Researcher: The target is a heavy metal associated (HMA) domain-containing protein from Advenella, possibly just one domain of it: MSTNVIKARVEGMTCDKCVAHVTHALESVPGVVSAQVSLAGASADIVASDSVTAQQLADTVKSAGYVLTV

The starting binder is a nanobody, numbered sequentially along its chain: QVQLVESGGGLVQAGGSLRLACIASGRTSSIDFMAWFRQAPGKEREFVAAINWIGGNAYYGESVKGRFTISRDNAKNTVYLQMNRLKPEDTAVYFCAALVGGFGLITSSSDYDFWGQGTQVTVSS

Modelled complex:
């Protein structure tokens, strides 16, 4: 099992509270080690096991009210 | 277009240290990530470390975590790899790579746009 780092686009964030919601959502996905979410960059650096799919990340972010794409 | 030149490789005894440097030139303002990969004979290119160029967050491969440190000097357009407690397993050609614009898998060599020529690191027992 290896660890990947994914740089993803995150749309819909307008403030620091949005950043916290997206961070929490991403870090709740099993296999995600950490997420560094940038409001200014509209993006996230996600450290996760290679079993975590882009679809899983997108789904959890969508449930939180935002859009994540890779 | 970005040009990358590595330096600092060489022969070192196990337990020793080396510091690699990679100087970027050209259109460096568009760089999102700088990374180090390595390739040992007969093996695939392995992710070593990456740094988010603007934010400064650093990420490491499992085999080097705690021993290697990636850093940057924006004024010199240079990224460094400090390699401590070197092991024979660290013997490889080390490549600097740059990701220019976009999103993707930072730990995959196929996502990087520009590459240096590589510098040999040899760790003897």
């Amino acid at each position: 099992m290896s660890t990947n780092v994914i740089k993803a686009r995150v749309e819909g964030m307008t403030c620091d509270k949005c950043v916290a919601h997206v961070t929490h959502a991403l870090e709740s996905v099993p296999g995600v080690v950490s997420a560094q979410v940038s409001l200014a960059g509209a993006s996230a650096d996600i450290v996760a096991s290679d079993s975590v799919t882009a679809q899983q990340l997108a789904d959890t972010v969508k449930s939180a009210g935002y859009v994540l794409t890779v | 277009q970005v040009q990358l030149v590595e330096s600092g490789g060489g022969l070192v005894q196990a337990g020793g240290s080396l510091r690699l440097a990679c100087i970027a030139s050209g259109r460096t303002s568009s760089i999102d990530f700088m990374a180090w990969f390595r390739q040992a004979p007969g093996k695939e290119r392995e992710f070593v470390a990456a740094i988010n160029w603007i934010g400064g967050n650093a990420y490491y491969g499992e085999s080097v975590k705690g021993r290697f440190t990636i850093s940057r000097d924006n004024a010199k357009n240079t990224v460094y790899l400090q390699m401590n407690r070197l092991k024979p397993e660290d013997t490889a050609v080390y490549f600097c790579a740059a990701l220019v614009g976009g999103f993707g898998l930072i730990t995959s060599s196929s996502d990087y746009d520009f590459w240096g020529q590589g510098t040999q690191v040899t760790v003897s027992s």

How does it sit on the target?

Modeller: It has no reliably predicted position. All structures and outcomes here are model predictions, so experiments might show something different.

Researcher: Is G104H, in the binder's CDR3, better, worse or a tie?

Modeller: Worse, by prediction. Histidine adds bulk to a flexible spot, but neither version docks convincingly, so contacts cannot explain the loss.

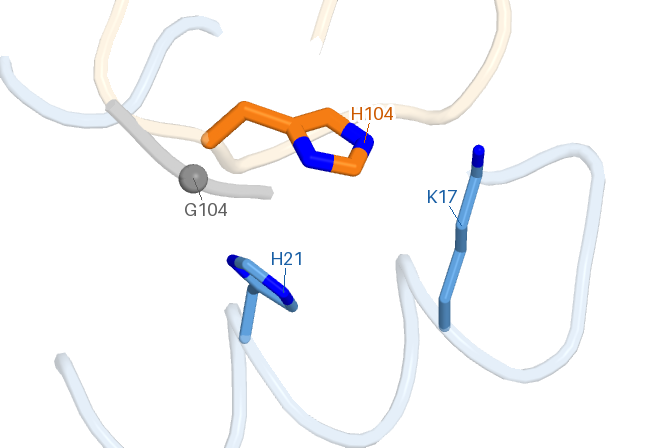
G104H near target K17 and H21, with the old binder overlaid on the new pose, the old residue gray, the new orange and target residues blue. These views use one predicted model apiece and draw its polar contacts as dashes; only those that persist from model to model count as bonds in the text.

Researcher: Does Y59N/G102L, in CDR2 and CDR3, make a better, worse or equivalent binder?

Modeller: A worse one, as modelled. It trades away an aromatic ring and a flexible glycine, and its placement remains uncertain.

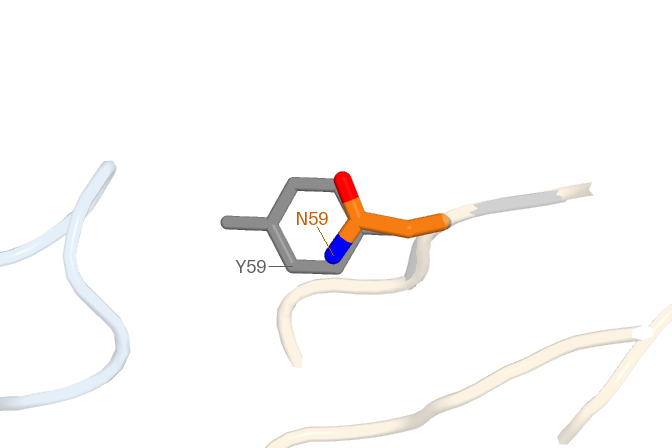
Y59N, with the old binder overlaid on the new pose and no target residue close enough to draw.

Researcher: Does F33R/N57G, in CDR1 and CDR2, help or hurt?

Modeller: It hurts predicted binding. One ring becomes a charged side chain and one amide disappears, with no dependable pose to interpret.

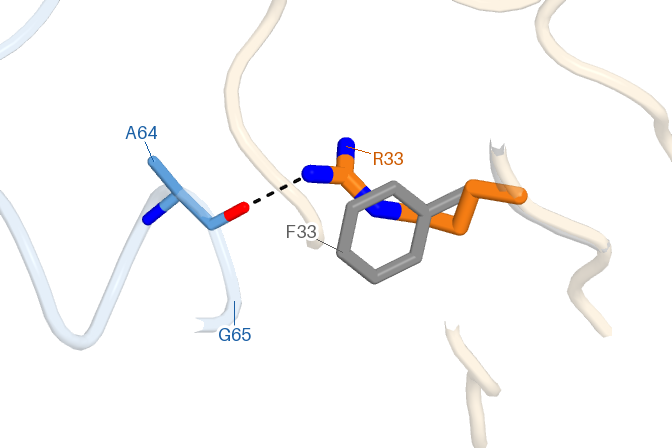
F33R near target A64 and G65, with the old binder overlaid on the new pose.

Researcher: Following I106F in CDR3, how does the binder compare?

Modeller: It is expected to bind worse than the start. The larger hydrophobic side chain leaves the docking unresolved.

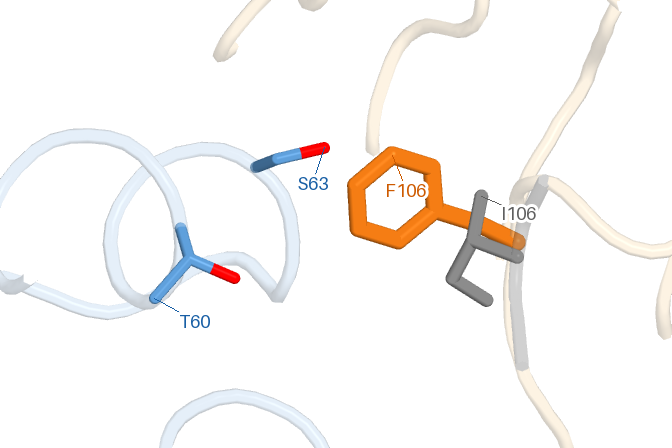
I106F near target T60 and S63, with the old binder overlaid on the new pose.

Researcher: How would you tag D32N/G102K, in CDR1 and CDR3?

Modeller: Worse, in the predictions. Both substitutions make the binder more positive, but no trustworthy interface shows whether that matters. The start remains the current lead.

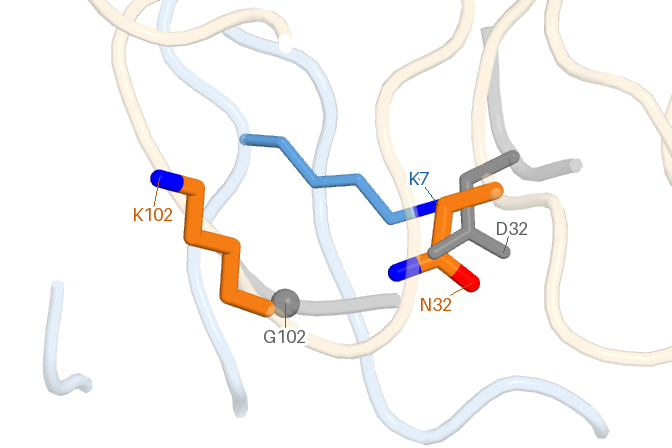
D32N/G102K with target K7.

Researcher: What is your evaluation of G55S in CDR2?

Modeller: A better predicted binder, and now the current lead. A credible pose appears against the target's strands, although S55 makes no consistent contact. Serine may act indirectly, by restricting the loop's shape.

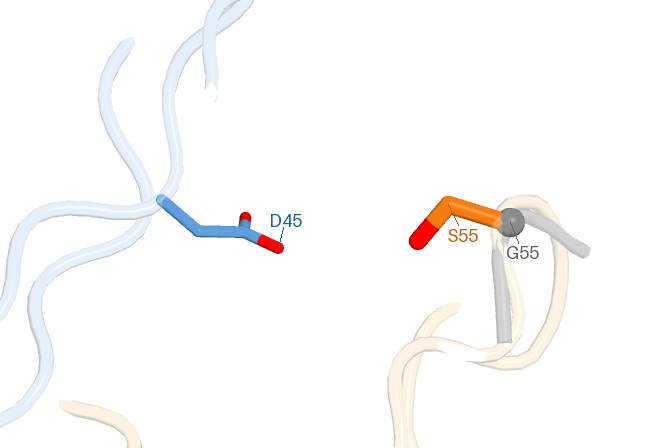
G55S with target D45.

Researcher: Does Y59A/T107S hurt or help that design?

Modeller: It hurts predicted binding greatly. In the current lead, binder Y59 lies against target V5, D45 and V47, and hydrogen bonds to D45. CDR3's T107 touches target N4 and V5, hydrogen bonding to N4 and the V5 backbone. Trimming both side chains leaves no reliable pose, and either could be responsible.

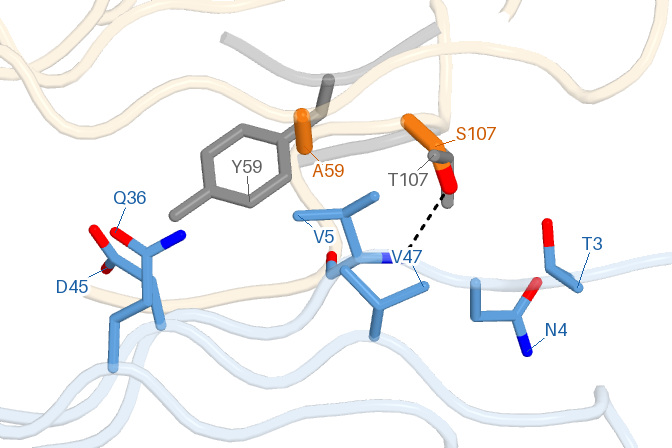
Y59A/T107S with target T3, N4, V5, Q36, D45 and V47.

Researcher: How does F33Y/Y59R compare with the current lead?

Modeller: It is predicted to bind far worse. Binder F33 rests against target K7 and D45, and Y59 covers two valines; the variant has no settled pose. Arginine could pair with D45 but may replace the ring's packing poorly, though F33Y could also contribute.

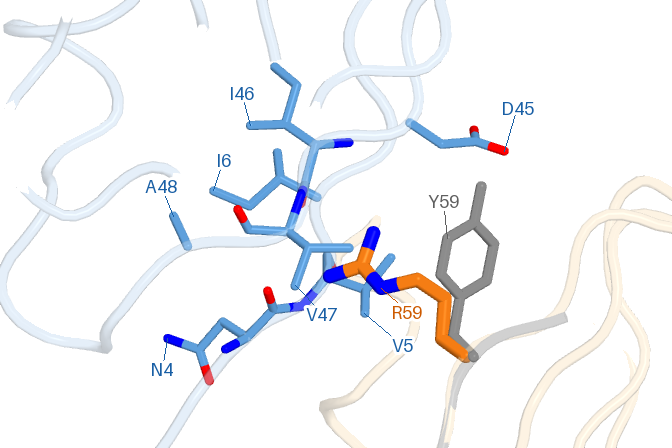
Y59R laid onto the earlier pose, with target residues including V5, D45 and V47.

Researcher: Better, worse or a tie for L105Y in CDR3?

Modeller: Better, as computed. Leucine touches only target N4, while tyrosine also reaches I6, probably because its broad ring covers more of the strand. L105Y joins G55S in the current lead.

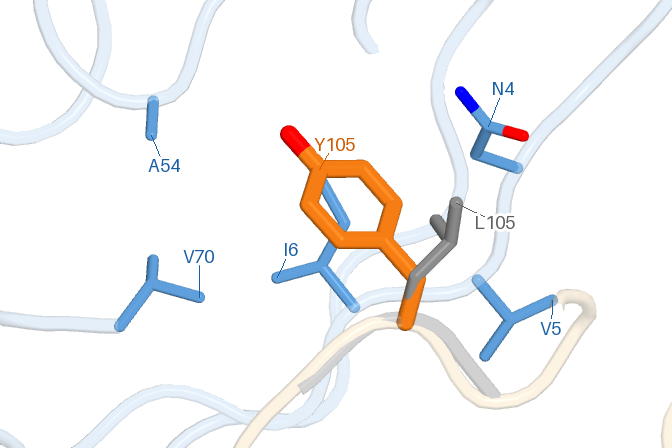
L105Y with target N4, V5, I6, A54 and V70.

Researcher: Is F103Y/Y112L, both in CDR3, a better, worse or equivalent binder?

Modeller: A far better one, by prediction, and both substitutions carry forward. Binder Y103 keeps phenylalanine's contacts with target K7, A8 and R9 and adds V70, which binder Y105 now touches too. Position 112 has no lasting target contact before or after. Packing around V70 plausibly explains the gain, but neither substitution is tested alone.

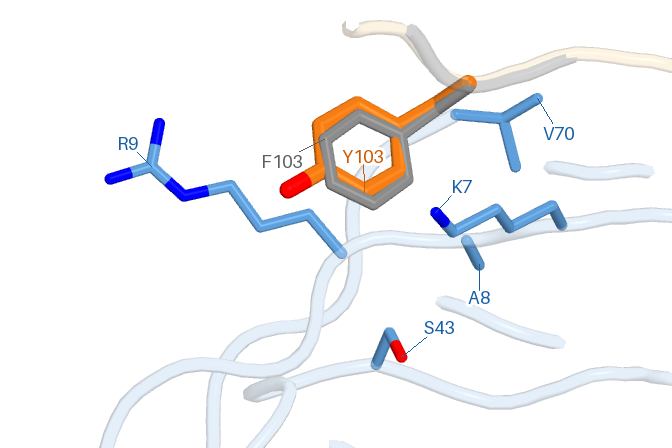
F103Y with target K7, A8, R9, S43 and V70.

Researcher: Does Y103D/G104E help or hurt?

Modeller: It badly hurts modelled binding. In the current lead, Y103 spans target K7 to R9 and V70, while G104 makes a backbone-to-backbone hydrogen bond with K7. The acidic pair has no convincing pose, suggesting that opposite charges near K7 and R9 cannot make up for the lost ring and glycine.

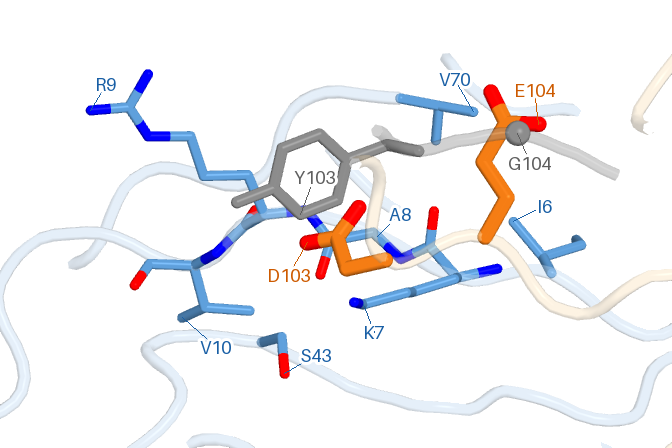
Y103D/G104E laid onto the earlier pose, with target residues including K7, A8, R9 and V70.

Researcher: Following N52I/Y105N, in CDR2 and CDR3, where does the binder stand?

Modeller: It is expected to bind far worse. Isoleucine cannot supply N52's side-chain hydrogen bonding to target D45, and asparagine offers little of Y105's surface for N4, I6 and V70. The pose becomes uncertain, and the two effects cannot be separated.

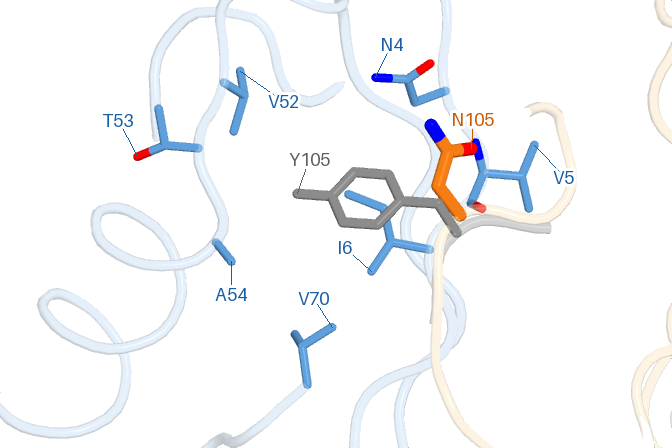
Y105N with target residues including N4, I6 and V70.

Researcher: Which tag does G104Q get?

Modeller: Far worse, in the predictions. Glycine's backbone bonds to target K7, whereas the glutamine variant has no dependable placement. A side chain may crowd this close approach.

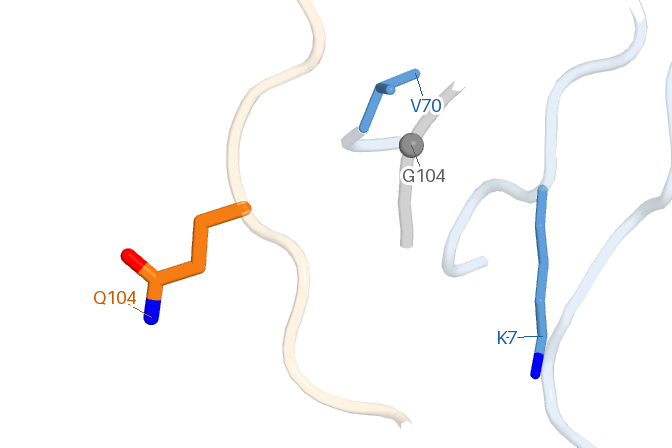
G104Q laid onto the earlier pose, with target K7 and V70.

Researcher: How do you evaluate D32Y in CDR1?

Modeller: A far worse predicted binder. D32 sits against target K7 and forms a salt bridge with it; with tyrosine, the docking is no longer reliable. Losing the charge, adding bulk, or both could account for that.

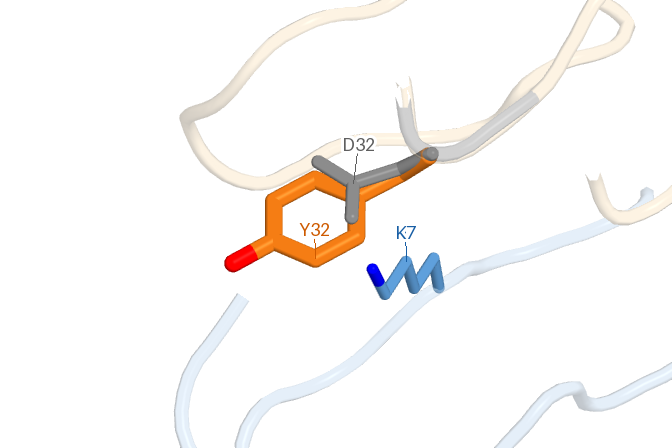
D32Y laid onto the earlier pose, with target K7.

Researcher: Does G104S hurt or help?

Modeller: It hurts computed binding severely. The backbone hydrogen bond to target K7 survives, so contacts do not explain it. Since every replacement tried here fares worse, the loop may need glycine's small size or backbone freedom.

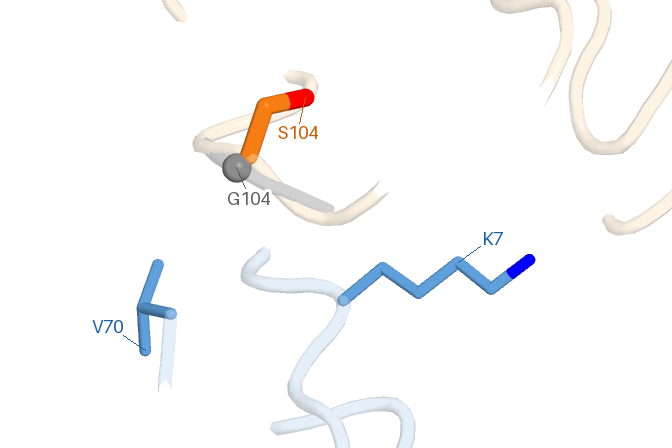
G104S with target K7 and V70.

Researcher: With G102L alone, how does the binder compare?

Modeller: It is predicted to bind far worse than the current lead. Both residues only graze target K7, so the cause may lie in CDR3's shape. That fits the earlier pairs replacing G102, without proving it.

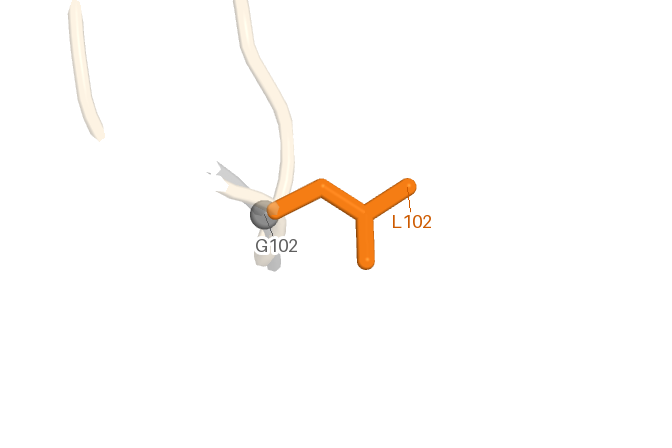
G102L, with no target residue close enough to draw.

Researcher: Is T107R better, worse or a tie?

Modeller: Far worse, as modelled. Arginine still touches target N4 and V5, and gains contact with T3, including a hydrogen bond to its backbone. However, threonine's hydrogen bonds to N4 and the V5 backbone are lost. Compact threonine apparently fits this strand better.

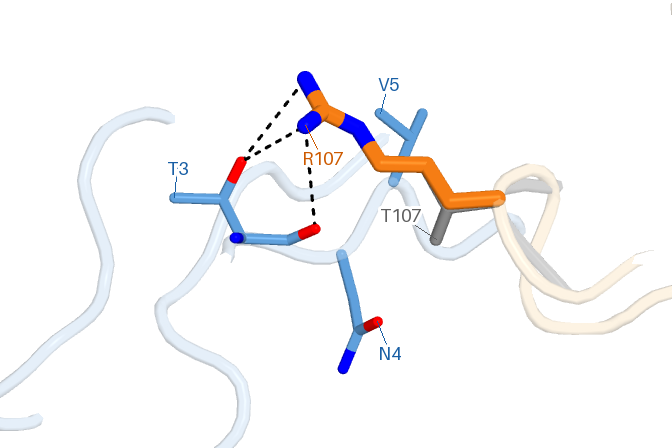
T107R with target T3, N4 and V5.

Researcher: Which design is best overall?

Modeller: G55S/F103Y/L105Y/Y112L, which has a confidently modelled interface and is predicted to bind far better than the start: QVQLVESGGGLVQAGGSLRLACIASGRTSSIDFMAWFRQAPGKEREFVAAINWISGNAYYGESVKGRFTISRDNAKNTVYLQMNRLKPEDTAVYFCAALVGGYGYITSSSDLDFWGQGTQVTVSS

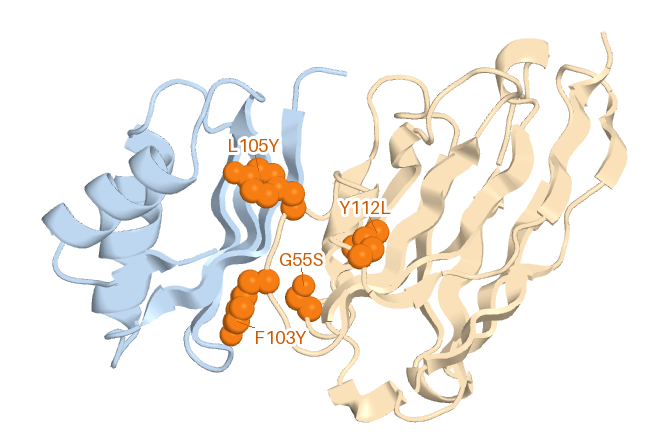
The final complex, with the target pale blue, the binder pale orange and side chains differing from the start as orange spheres.

Researcher: What does this target want from a binder?

Modeller: The predictions favor a CDR3 running alongside the target's strand from N4 to R9. Binder G104 and I106 pair their backbones with target K7 and V5, and T107 adds hydrogen bonds to N4 and V5. Tyrosines at 103 and 105 cover that strand and reach V70.

Around target K7, they favor acidic D32, with nonpolar packing from binder F33 and L99. Target D45 takes hydrogen bonds from binder N52 and Y59, whose ring also covers V5 and V47. Serine at 55 seems to help indirectly.

They disfavor replacing the glycines at 102 and 104, or putting tyrosine at 32 or arginine at 107. Losing the rings at 59, 103 or 105 also looks costly, though that evidence comes only from paired substitutions.